The target is a bacterial DUF2442 domain-containing protein.

Target sequence: MLRPTAISVTVQKDYTLKVIFNNGETKIFDVKPYIKGSWYSRLKDFSYFSLAKADGFTVIWPDGQDICPDELYYNSVPV

Starting antibody Fv, with heavy (H:) and light (L:) chains each numbered sequentially: VH: QVQLVQSGAEVKKPGASVKVSCKAFGYPFIYYYIHWVRQAPGQGLEWVGWIKAYRGRTNYAQKFQGRVTMTRDTSISTAYMELSRLRSDDTAVYYCARGKPPRNELDIWGQGTMVTVSS VL: DIQMTQSPSSVSASVGDRVTIACRASESIEDELNWYQQRPGKAPQLLIYAASSLQSGVPSRFSGSGSGTDFTLTINSLQPEDFATYYCQQDYDQNLTFGGGTKLEIK

Backbone model:
């Protein structure tokens, strides 16, 4: 059984994501620990961070940054 | 239990192509990247590129751009690396390895596939 | 690409010794450095990620330190199974690069 997938995301000012999963769950994911390296440091800019989208599988950003679906679901907390 | 199992050794002539497979077991294949890393005899490790299993997006080291193609078949949890226009200095062991975004530490490695290019 | 330089290229040591291996990046990579062990004839295995975090199942005699451009791997009290080649690798950039390796040989 595959884990629930992200169908929508709302960006929050504290660098967290409110994610709605295809099983109806809404969970909060903290992105701050992942904002490292040249690839992910772009996310420090809130204007860019706020461009996050759910692609029906996970959360992605325009340049191709994404979050492993296991991380997104299991390391998030219920609303 | 989590493992990557690669196809067997290949012997090729210069100018030919080779396609190496990497089958994943024990984890949800589509959620991770597969990286390819090669090692010529007696030499160090050289990164070739990665493929995202979910949508098939790739990123190749500049040195291999135009000669390497990475693909996957999600129905059988298998990644492929094809290298064309082979030359003798492509002789190496080719490894596949799992990475997970956002970090690219390679935590699970296949056993390696020896590719020998000789005339 | 970010160049990774390891030193020494080889080192001879005895069981019980303390060994340090250096890795230098051509530009700052913050803490985005990983260490791998490769025993002869085997695939590499992850030892350390994020400069200092020990991978699950790796003995505590292994440690990593550093940030920016200069990093070290330290092995306290060498064991027979530690005689292998060690590689650093940066994942700061999406194009990964490895150091040239350090071969640790028994004296």
């Amino acid at each position: 059984m595959l884990r629930p997938t992200a169908i929508s995301v709302t960006v929050q000012k504290d660098y967290t994501l409110k994610v709605i999963f295809n099983n109806g769950e809404t969970k909060i994911f903290d992105v701050k620990p992942y904002i490292k390296g040249s690839w992910y440091s772009r996310l420090k800019d809130f204007s860019y961070f706020s461009l996050a989208k759910a692609d029906g599988f996970t959360v992605i950003w325009p340049d191709g940054q994404d979050i492993c679906p296991d991380e997104l679901y299991y390391n998030s907390v219920p609303v | 239990q989590v493992q990557l199992v690669q196809s067997g050794a290949e012997v090729k002539k210069p100018g030919a192509s080779v396609k190496v497979s990497c089958k994943a077991f024990g984890y949800p294949f589509i959620y991770y990247y597969i990286h390819w890393v090669r090692q010529a005899p007696g030499q160090g490790l050289e990164w070739v590129g990665w493929i995202k299993a979910y949508r098939g997006r790739t990123n190749y080291a500049q040195k291999f751009q135009g000669r390497v193609t990475m693909t996957r078949d999600t129905s059988i949890s298998t990644a492929y690396m094809e290298l064309s226009r082979l030359r003798s200095d492509d002789t190496a062991v080719y490894y596949c390895a799992r990475g997970k975004p956002p970090r690219n530490e390679l935590d699970i490695w296949g056993q390696g596939t020896m590719v020998t290019v000789s005339s | 690409d970010i160049q990774m330089t390891q030193s020494p290229s080889s080192v001879s040591a005895s069981v019980g010794d303390r060994v340090t291996i250096a890795c230098r990046a051509s530009e700052s990579i913050e803490d985005e450095l990983n260490w791998y062990q490769q025993r002869p004839g085997k695939a590499p295995q992850l030892l350390i990620y994020a400069a200092s975090s020990l991978q699950s199942g790796v003995p505590s005699r292994f440690s990593g330190s550093g940030s920016g451009t200069d990093f070290t791997l330290t092995i306290n009290s060498l064991q027979p199974e530690d005689f292998a080649t060690y590689y650093c690798q940066q994942d700061y950039d999406q194009n990964l690069t490895f150091g040239g390796g350090t071969k640790l040989e028994i004296k």

Nothing here was measured; all structures and effects on binding are a model's predictions.

The first variant combines H:Y31I, H:K52Y and L:Q94D, and its predicted grip on the target is looser than before. In the parent, the best design so far, H:Tyr31 hydrogen-bonds to the target's Arg3 backbone, H:Lys52 forms a salt bridge with its Asp66, and L:Gln94 rests against its Trp39. The variant cannot be placed reliably, and we cannot single out one replacement as the cause.

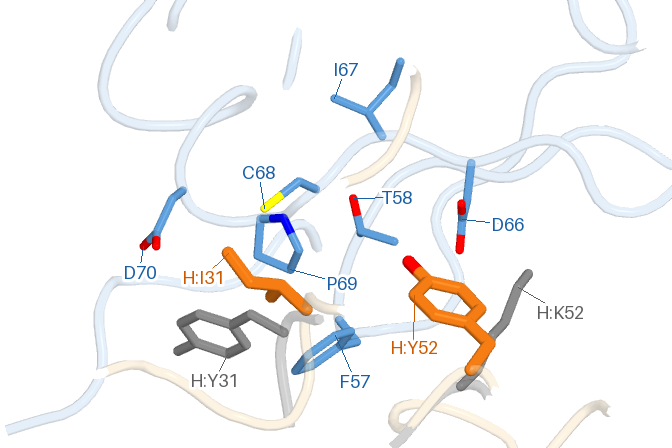
H:Y31I and H:K52Y overlaid on the parent's pose near target Phe57, Asp66 and Asp70, with old side chains gray, new ones orange and target residues blue. Only one of the repeated predictions is pictured each time, with dashes for its possible hydrogen bonds; the description keeps to bonds found in a majority of the models.

With H:K100R, in CDR-H3, the binder is expected to bind less tightly. The lysine lies against target Cys68 and pairs with Glu71. Arginine keeps the charge, which suggests charge alone is insufficient, but there is no trustworthy pose to show why.

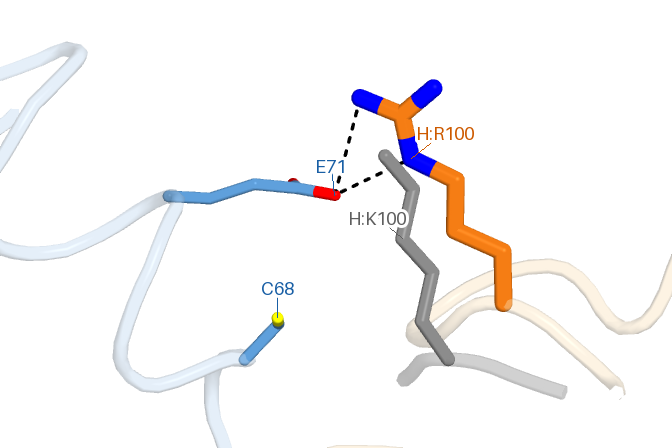
H:K100R beside target Cys68 and Glu71.

Against the parent, H:R55Y likely wins on predicted binding. This CDR-H2 position trades a salt bridge with target Asp55 for a hydrogen bond, while the new ring meets target Phe57 and Ile60. Tyrosine plausibly suits a patch where an acid sits beside hydrophobic groups. Contacts also appear elsewhere, including a hydrogen bond from L:Glu30 to the target's Gly37 backbone. This variant becomes the parent.

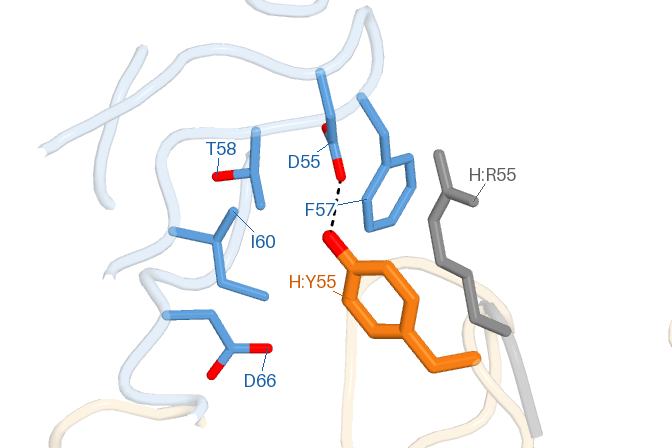
H:R55Y among target Asp55, Phe57 and Ile60.

Carrying H:Y31L, the binder is predicted to engage the target far less readily. The CDR-H1 tyrosine touches target Arg3, Thr5, Phe57, Pro69 and Asp70 and hydrogen-bonds to the Arg3 backbone. Leucine has neither the broad ring nor the hydroxyl, a reasonable explanation, although the variant's pose is too uncertain to confirm it.

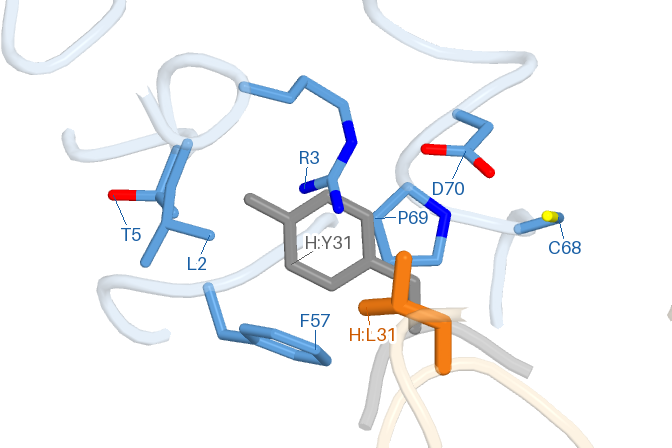
H:Y31L near target Arg3, Phe57, Pro69 and Asp70.

The H:P101H variant's modelled grip is tighter than before. Histidine preserves the proline's packing and main-chain hydrogen bond with target Cys68. It adds hydrogen bonds to target Asp66 and the Cys68 backbone, and lies against Asp66 and Ile67. This fuller engagement of the loop seems to outweigh H:Lys100 losing its contact with Cys68, and the replacement is kept.

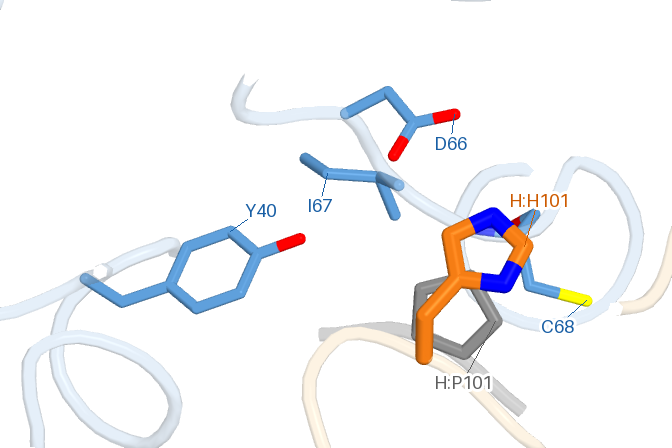
H:P101H against target Asp66, Ile67 and Cys68.

With H:P28Y and H:Y33L together, the binder is expected to bind more tightly. Where H:Pro28 touches only target Arg3, the tyrosine extends along Met1, Leu2 and Arg3 and hydrogen-bonds to the Met1 backbone. H:Leu33 gives up a hydrogen bond to target Asp66, and H:His101 shifts its packing toward target Tyr40. The added N-terminal contact is the likelier benefit, though neither replacement is tested alone. Both carry forward.

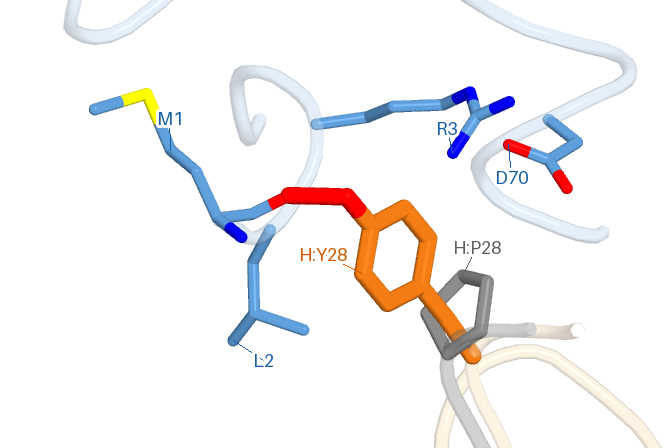
H:P28Y along target Met1, Leu2 and Arg3.

Against this parent, H:K100R likely loses on computed binding. This time there is a pose to inspect: arginine retains the salt bridge with target Glu71 and the contact with Cys68, but lacks lysine's packing against Glu71. Perhaps the broad guanidinium fits less snugly beside this helical residue.

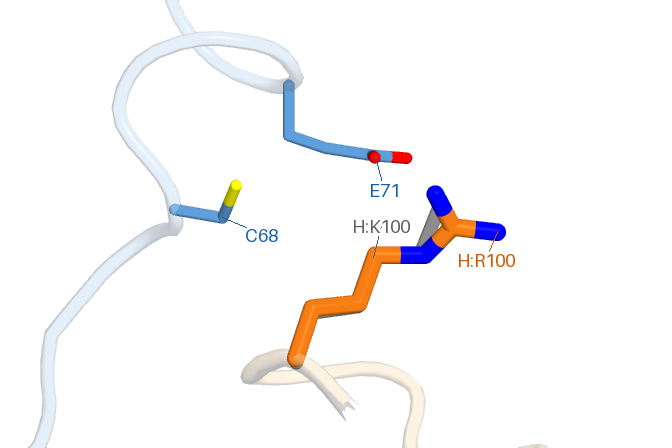
H:K100R next to target Cys68 and Glu71.

Given H:I30L, H:Y55R and H:H101P, the binder is predicted to bind far less readily. H:Leu30 still touches target Phe57, but H:Arg55 loses that contact as it returns to a salt bridge with Asp55, and H:Pro101 loses the hydrogen bond to target Asp66. Undoing two earlier gains probably explains much of the drop.

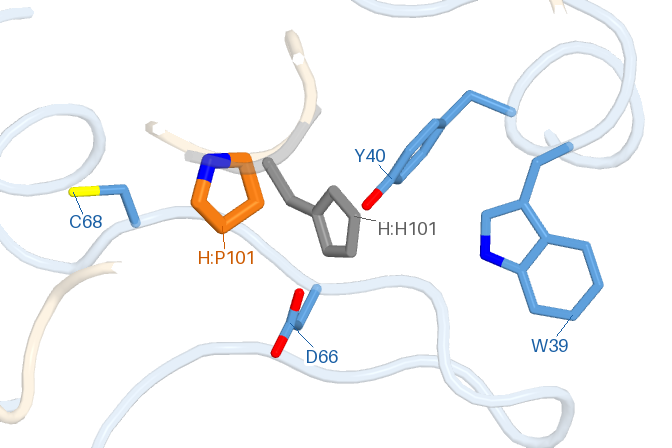
H:H101P near target Tyr40, Asp66 and Cys68.

The variant with H:L33Y, L:E32L and L:D93S has a tighter predicted grip. Restoring H:Tyr33 recovers the hydrogen bond to target Asp66. In CDR-L1, L:Leu32 leans on target Lys36 as the glutamate did, while in CDR-L3, L:Ser93 only grazes target Ser38, to which the aspartate hydrogen-bonded. The recovered bond is an appealing explanation, but the credit belongs to the set, and all three enter the parent.

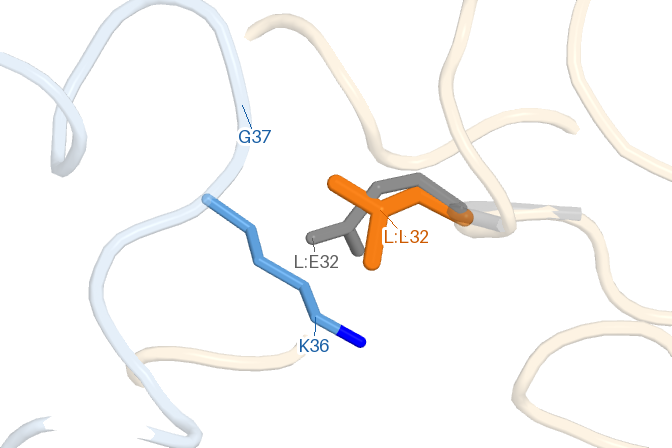
L:E32L beside target Lys36 and Gly37.

With H:Y32D and L:D31Y, the binder is expected to bind far less tightly. H:Tyr32 lies against target Cys68 and Asp70 and hydrogen-bonds to the latter; aspartate makes no lasting contact and may be repelled by that acid. L:Tyr31 exchanges a salt bridge with target Lys36 for a hydrogen bond and packing. The disturbance spreads, with H:Tyr33, H:Lys100 and H:His101 losing polar links to target Asp66, Glu71 and Cys68, respectively. Either replacement could contribute.

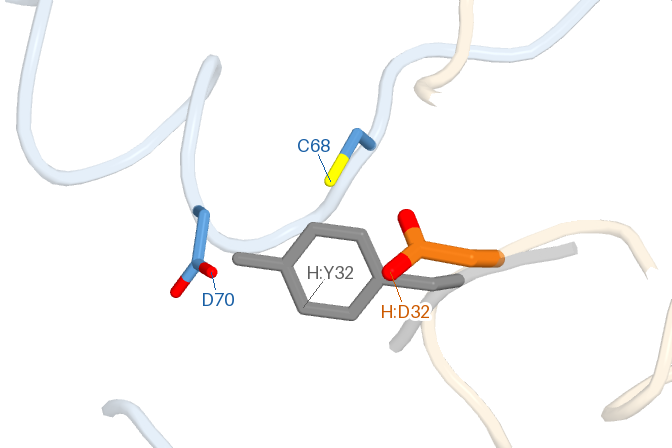
H:Y32D near target Cys68 and Asp70.

Set against the parent, H:R57I likely comes out ahead in predicted binding. The CDR-H2 arginine only brushes target Trp39, Asp63 and Gly64, and isoleucine has no persistent partner, so the contacts do not explain the gain. The replacement is kept.

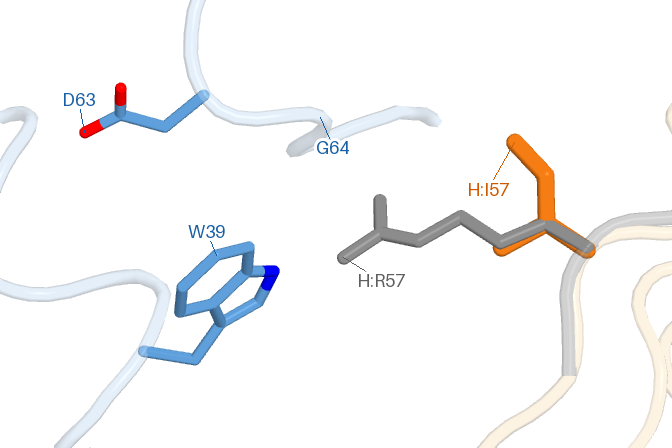
H:R57I with target Trp39, Asp63 and Gly64.

Bearing H:Y31I alone, the binder is modelled as binding less readily. Isoleucine still reaches target Phe57, Pro69 and Asp70, but both the packing and the hydrogen bond at Arg3 disappear, and neighboring H:Tyr32 stops packing against Asp70. A compact aliphatic side chain apparently cannot span this site.

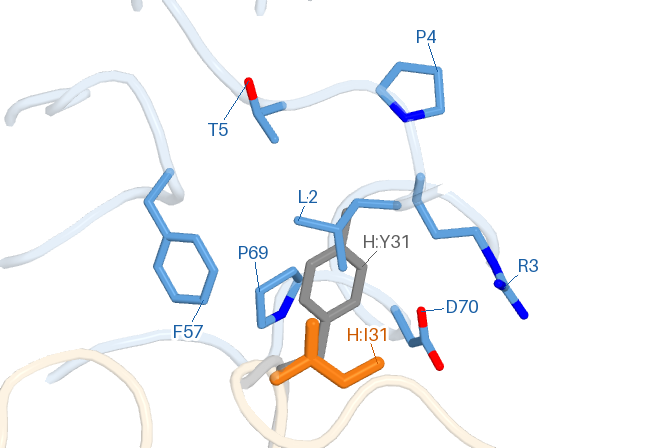
H:Y31I among target Arg3, Phe57, Pro69 and Asp70.

The H:I30L variant's computed grip is neither appreciably tighter nor looser than before. Both isomers rest against target Phe57, so this contact seems indifferent to where the side chain branches. That also points to the two reversions as the trouble in the earlier variant containing H:I30L. The parent keeps isoleucine.

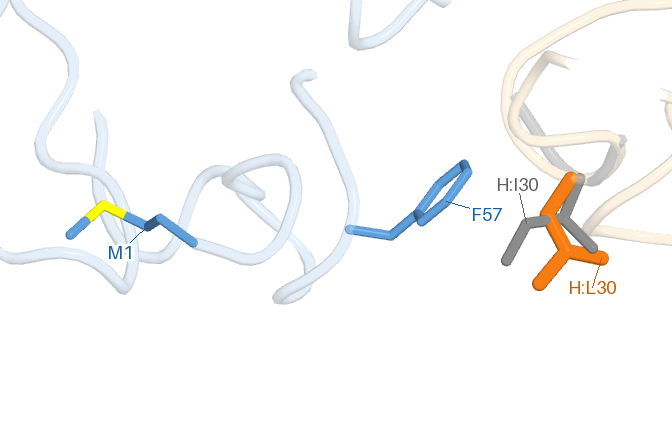
H:I30L near target Met1 and Phe57.

With H:Y28L, H:Y32V and L:Y92F, the binder is expected to bind less tightly. H:Leu28 holds target Arg3 but loses Leu2, H:Val32 lets go of target Cys68 and Asp70, and the salt bridge from H:Lys100 to target Glu71 disappears. L:Phe92 preserves the contacts with target Gly37 and Ser38, whose hydrogen bonds use the binder's backbone. Suspicion therefore falls on the two shortened heavy-chain side chains.

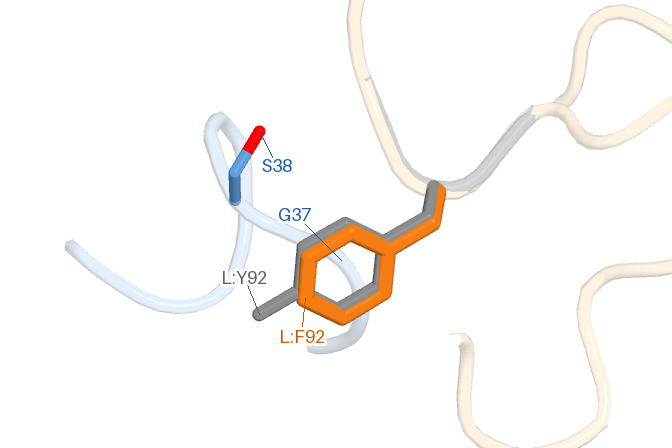
L:Y92F against target Gly37 and Ser38.

Against the parent, H:P102R likely loses on predicted binding by a wide margin. This CDR-H3 proline nestles among the target's Ile67 and its helical Tyr34 and Tyr40, whereas arginine touches only Tyr40. H:His101 also loses its main-chain hydrogen bond with target Cys68. A long, charged side chain seems ill suited to this hydrophobic spot, and proline may help hold the loop in shape.

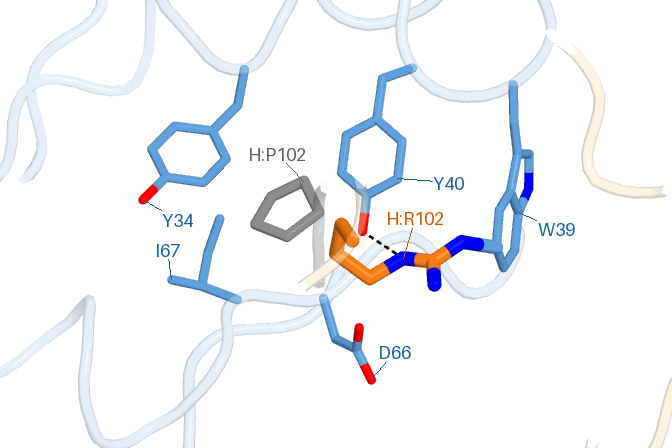
H:P102R among target Tyr34, Tyr40 and Ile67.

Once L:Q94F is introduced, the binder is predicted to engage the target less readily. Glutamine and phenylalanine both lie against target Trp39 from this CDR-L3 position, so the contacts leave the loss unexplained.

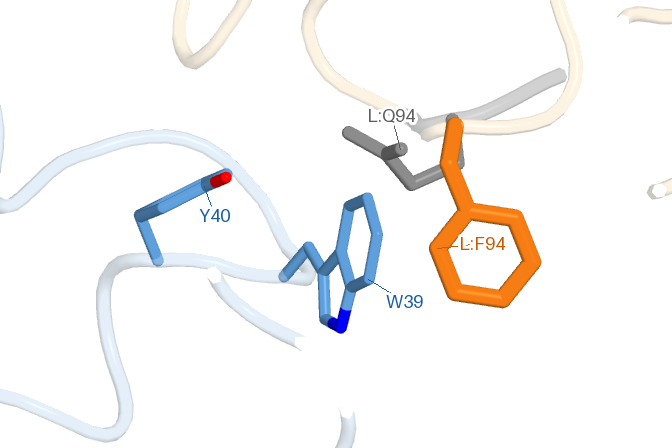
L:Q94F beside target Trp39 and Tyr40.

The variant with H:Y31F, H:Y33F and L:Y92V has a looser modelled grip. H:Phe31 retains broad packing but loses the hydrogen bond to the target's Arg3 backbone, and H:Phe33 loses its bond to target Asp66, which it now scarcely reaches. L:Val92 keeps its main-chain bonds to target Ser38 but no longer packs against it. The missing hydroxyls may matter, though their effect cannot be separated from the valine's.

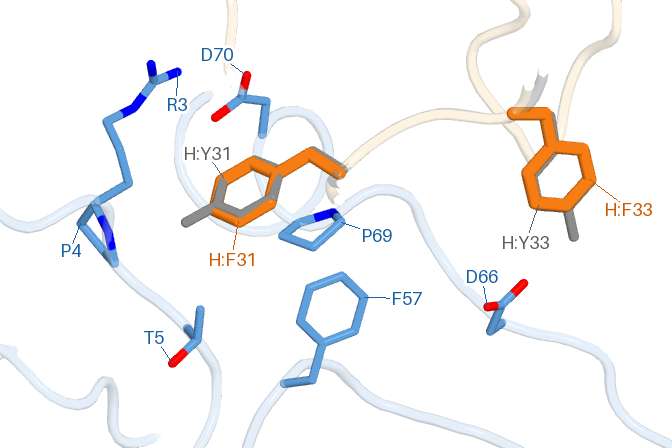
H:Y31F and H:Y33F near target Arg3, Phe57 and Asp66.

The best design overall is the parent established by H:R57I, which also carries H:P28Y, H:R55Y, H:P101H, L:E32L and L:D93S. It is predicted to bind far better than the start, and its interface is modelled with confidence.

Final sequence: VH: QVQLVQSGAEVKKPGASVKVSCKAFGYYFIYYYIHWVRQAPGQGLEWVGWIKAYYGITNYAQKFQGRVTMTRDTSISTAYMELSRLRSDDTAVYYCARGKHPRNELDIWGQGTMVTVSS VL: DIQMTQSPSSVSASVGDRVTIACRASESIEDLLNWYQQRPGKAPQLLIYAASSLQSGVPSRFSGSGSGTDFTLTINSLQPEDFATYYCQQDYSQNLTFGGGTKLEIK

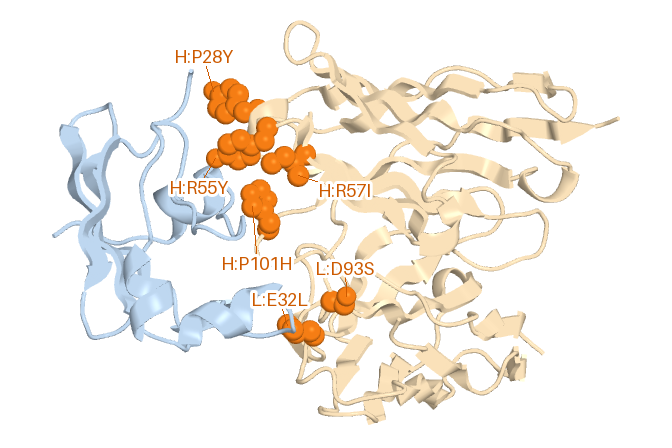
The whole final complex, with the target pale blue, the binder pale orange and side chains that differ from the start as orange spheres.

For this target, the predictions favor side chains that can both pack and hydrogen-bond. In CDR-H1 that means tyrosines: H:Tyr31 spanning target Arg3, Phe57, Pro69 and Asp70 and, on the evidence of combined replacements, H:Tyr28 at the target's N terminus, H:Tyr32 at Asp70 and H:Tyr33 at Asp66. Single replacements support tyrosine over arginine at H:55, facing target Asp55, and isoleucine over arginine at the peripheral H:57. In CDR-H3, the preference is for H:Lys100 at target Glu71, H:His101 along the Asp66 to Cys68 loop and H:Pro102 against Tyr34, Tyr40 and Ile67.

Around that core, the best model retains salt bridges from H:Lys52 to target Asp66 and from L:Asp31 to target Lys36, along with main-chain bonds from L:Tyr92 to target Ser38. Either isoleucine or leucine serves at H:30. The predictions argue against aliphatic replacements at H:31, arginine at H:100 or H:102, phenylalanine at L:94 and, less directly, small or acidic side chains at H:32.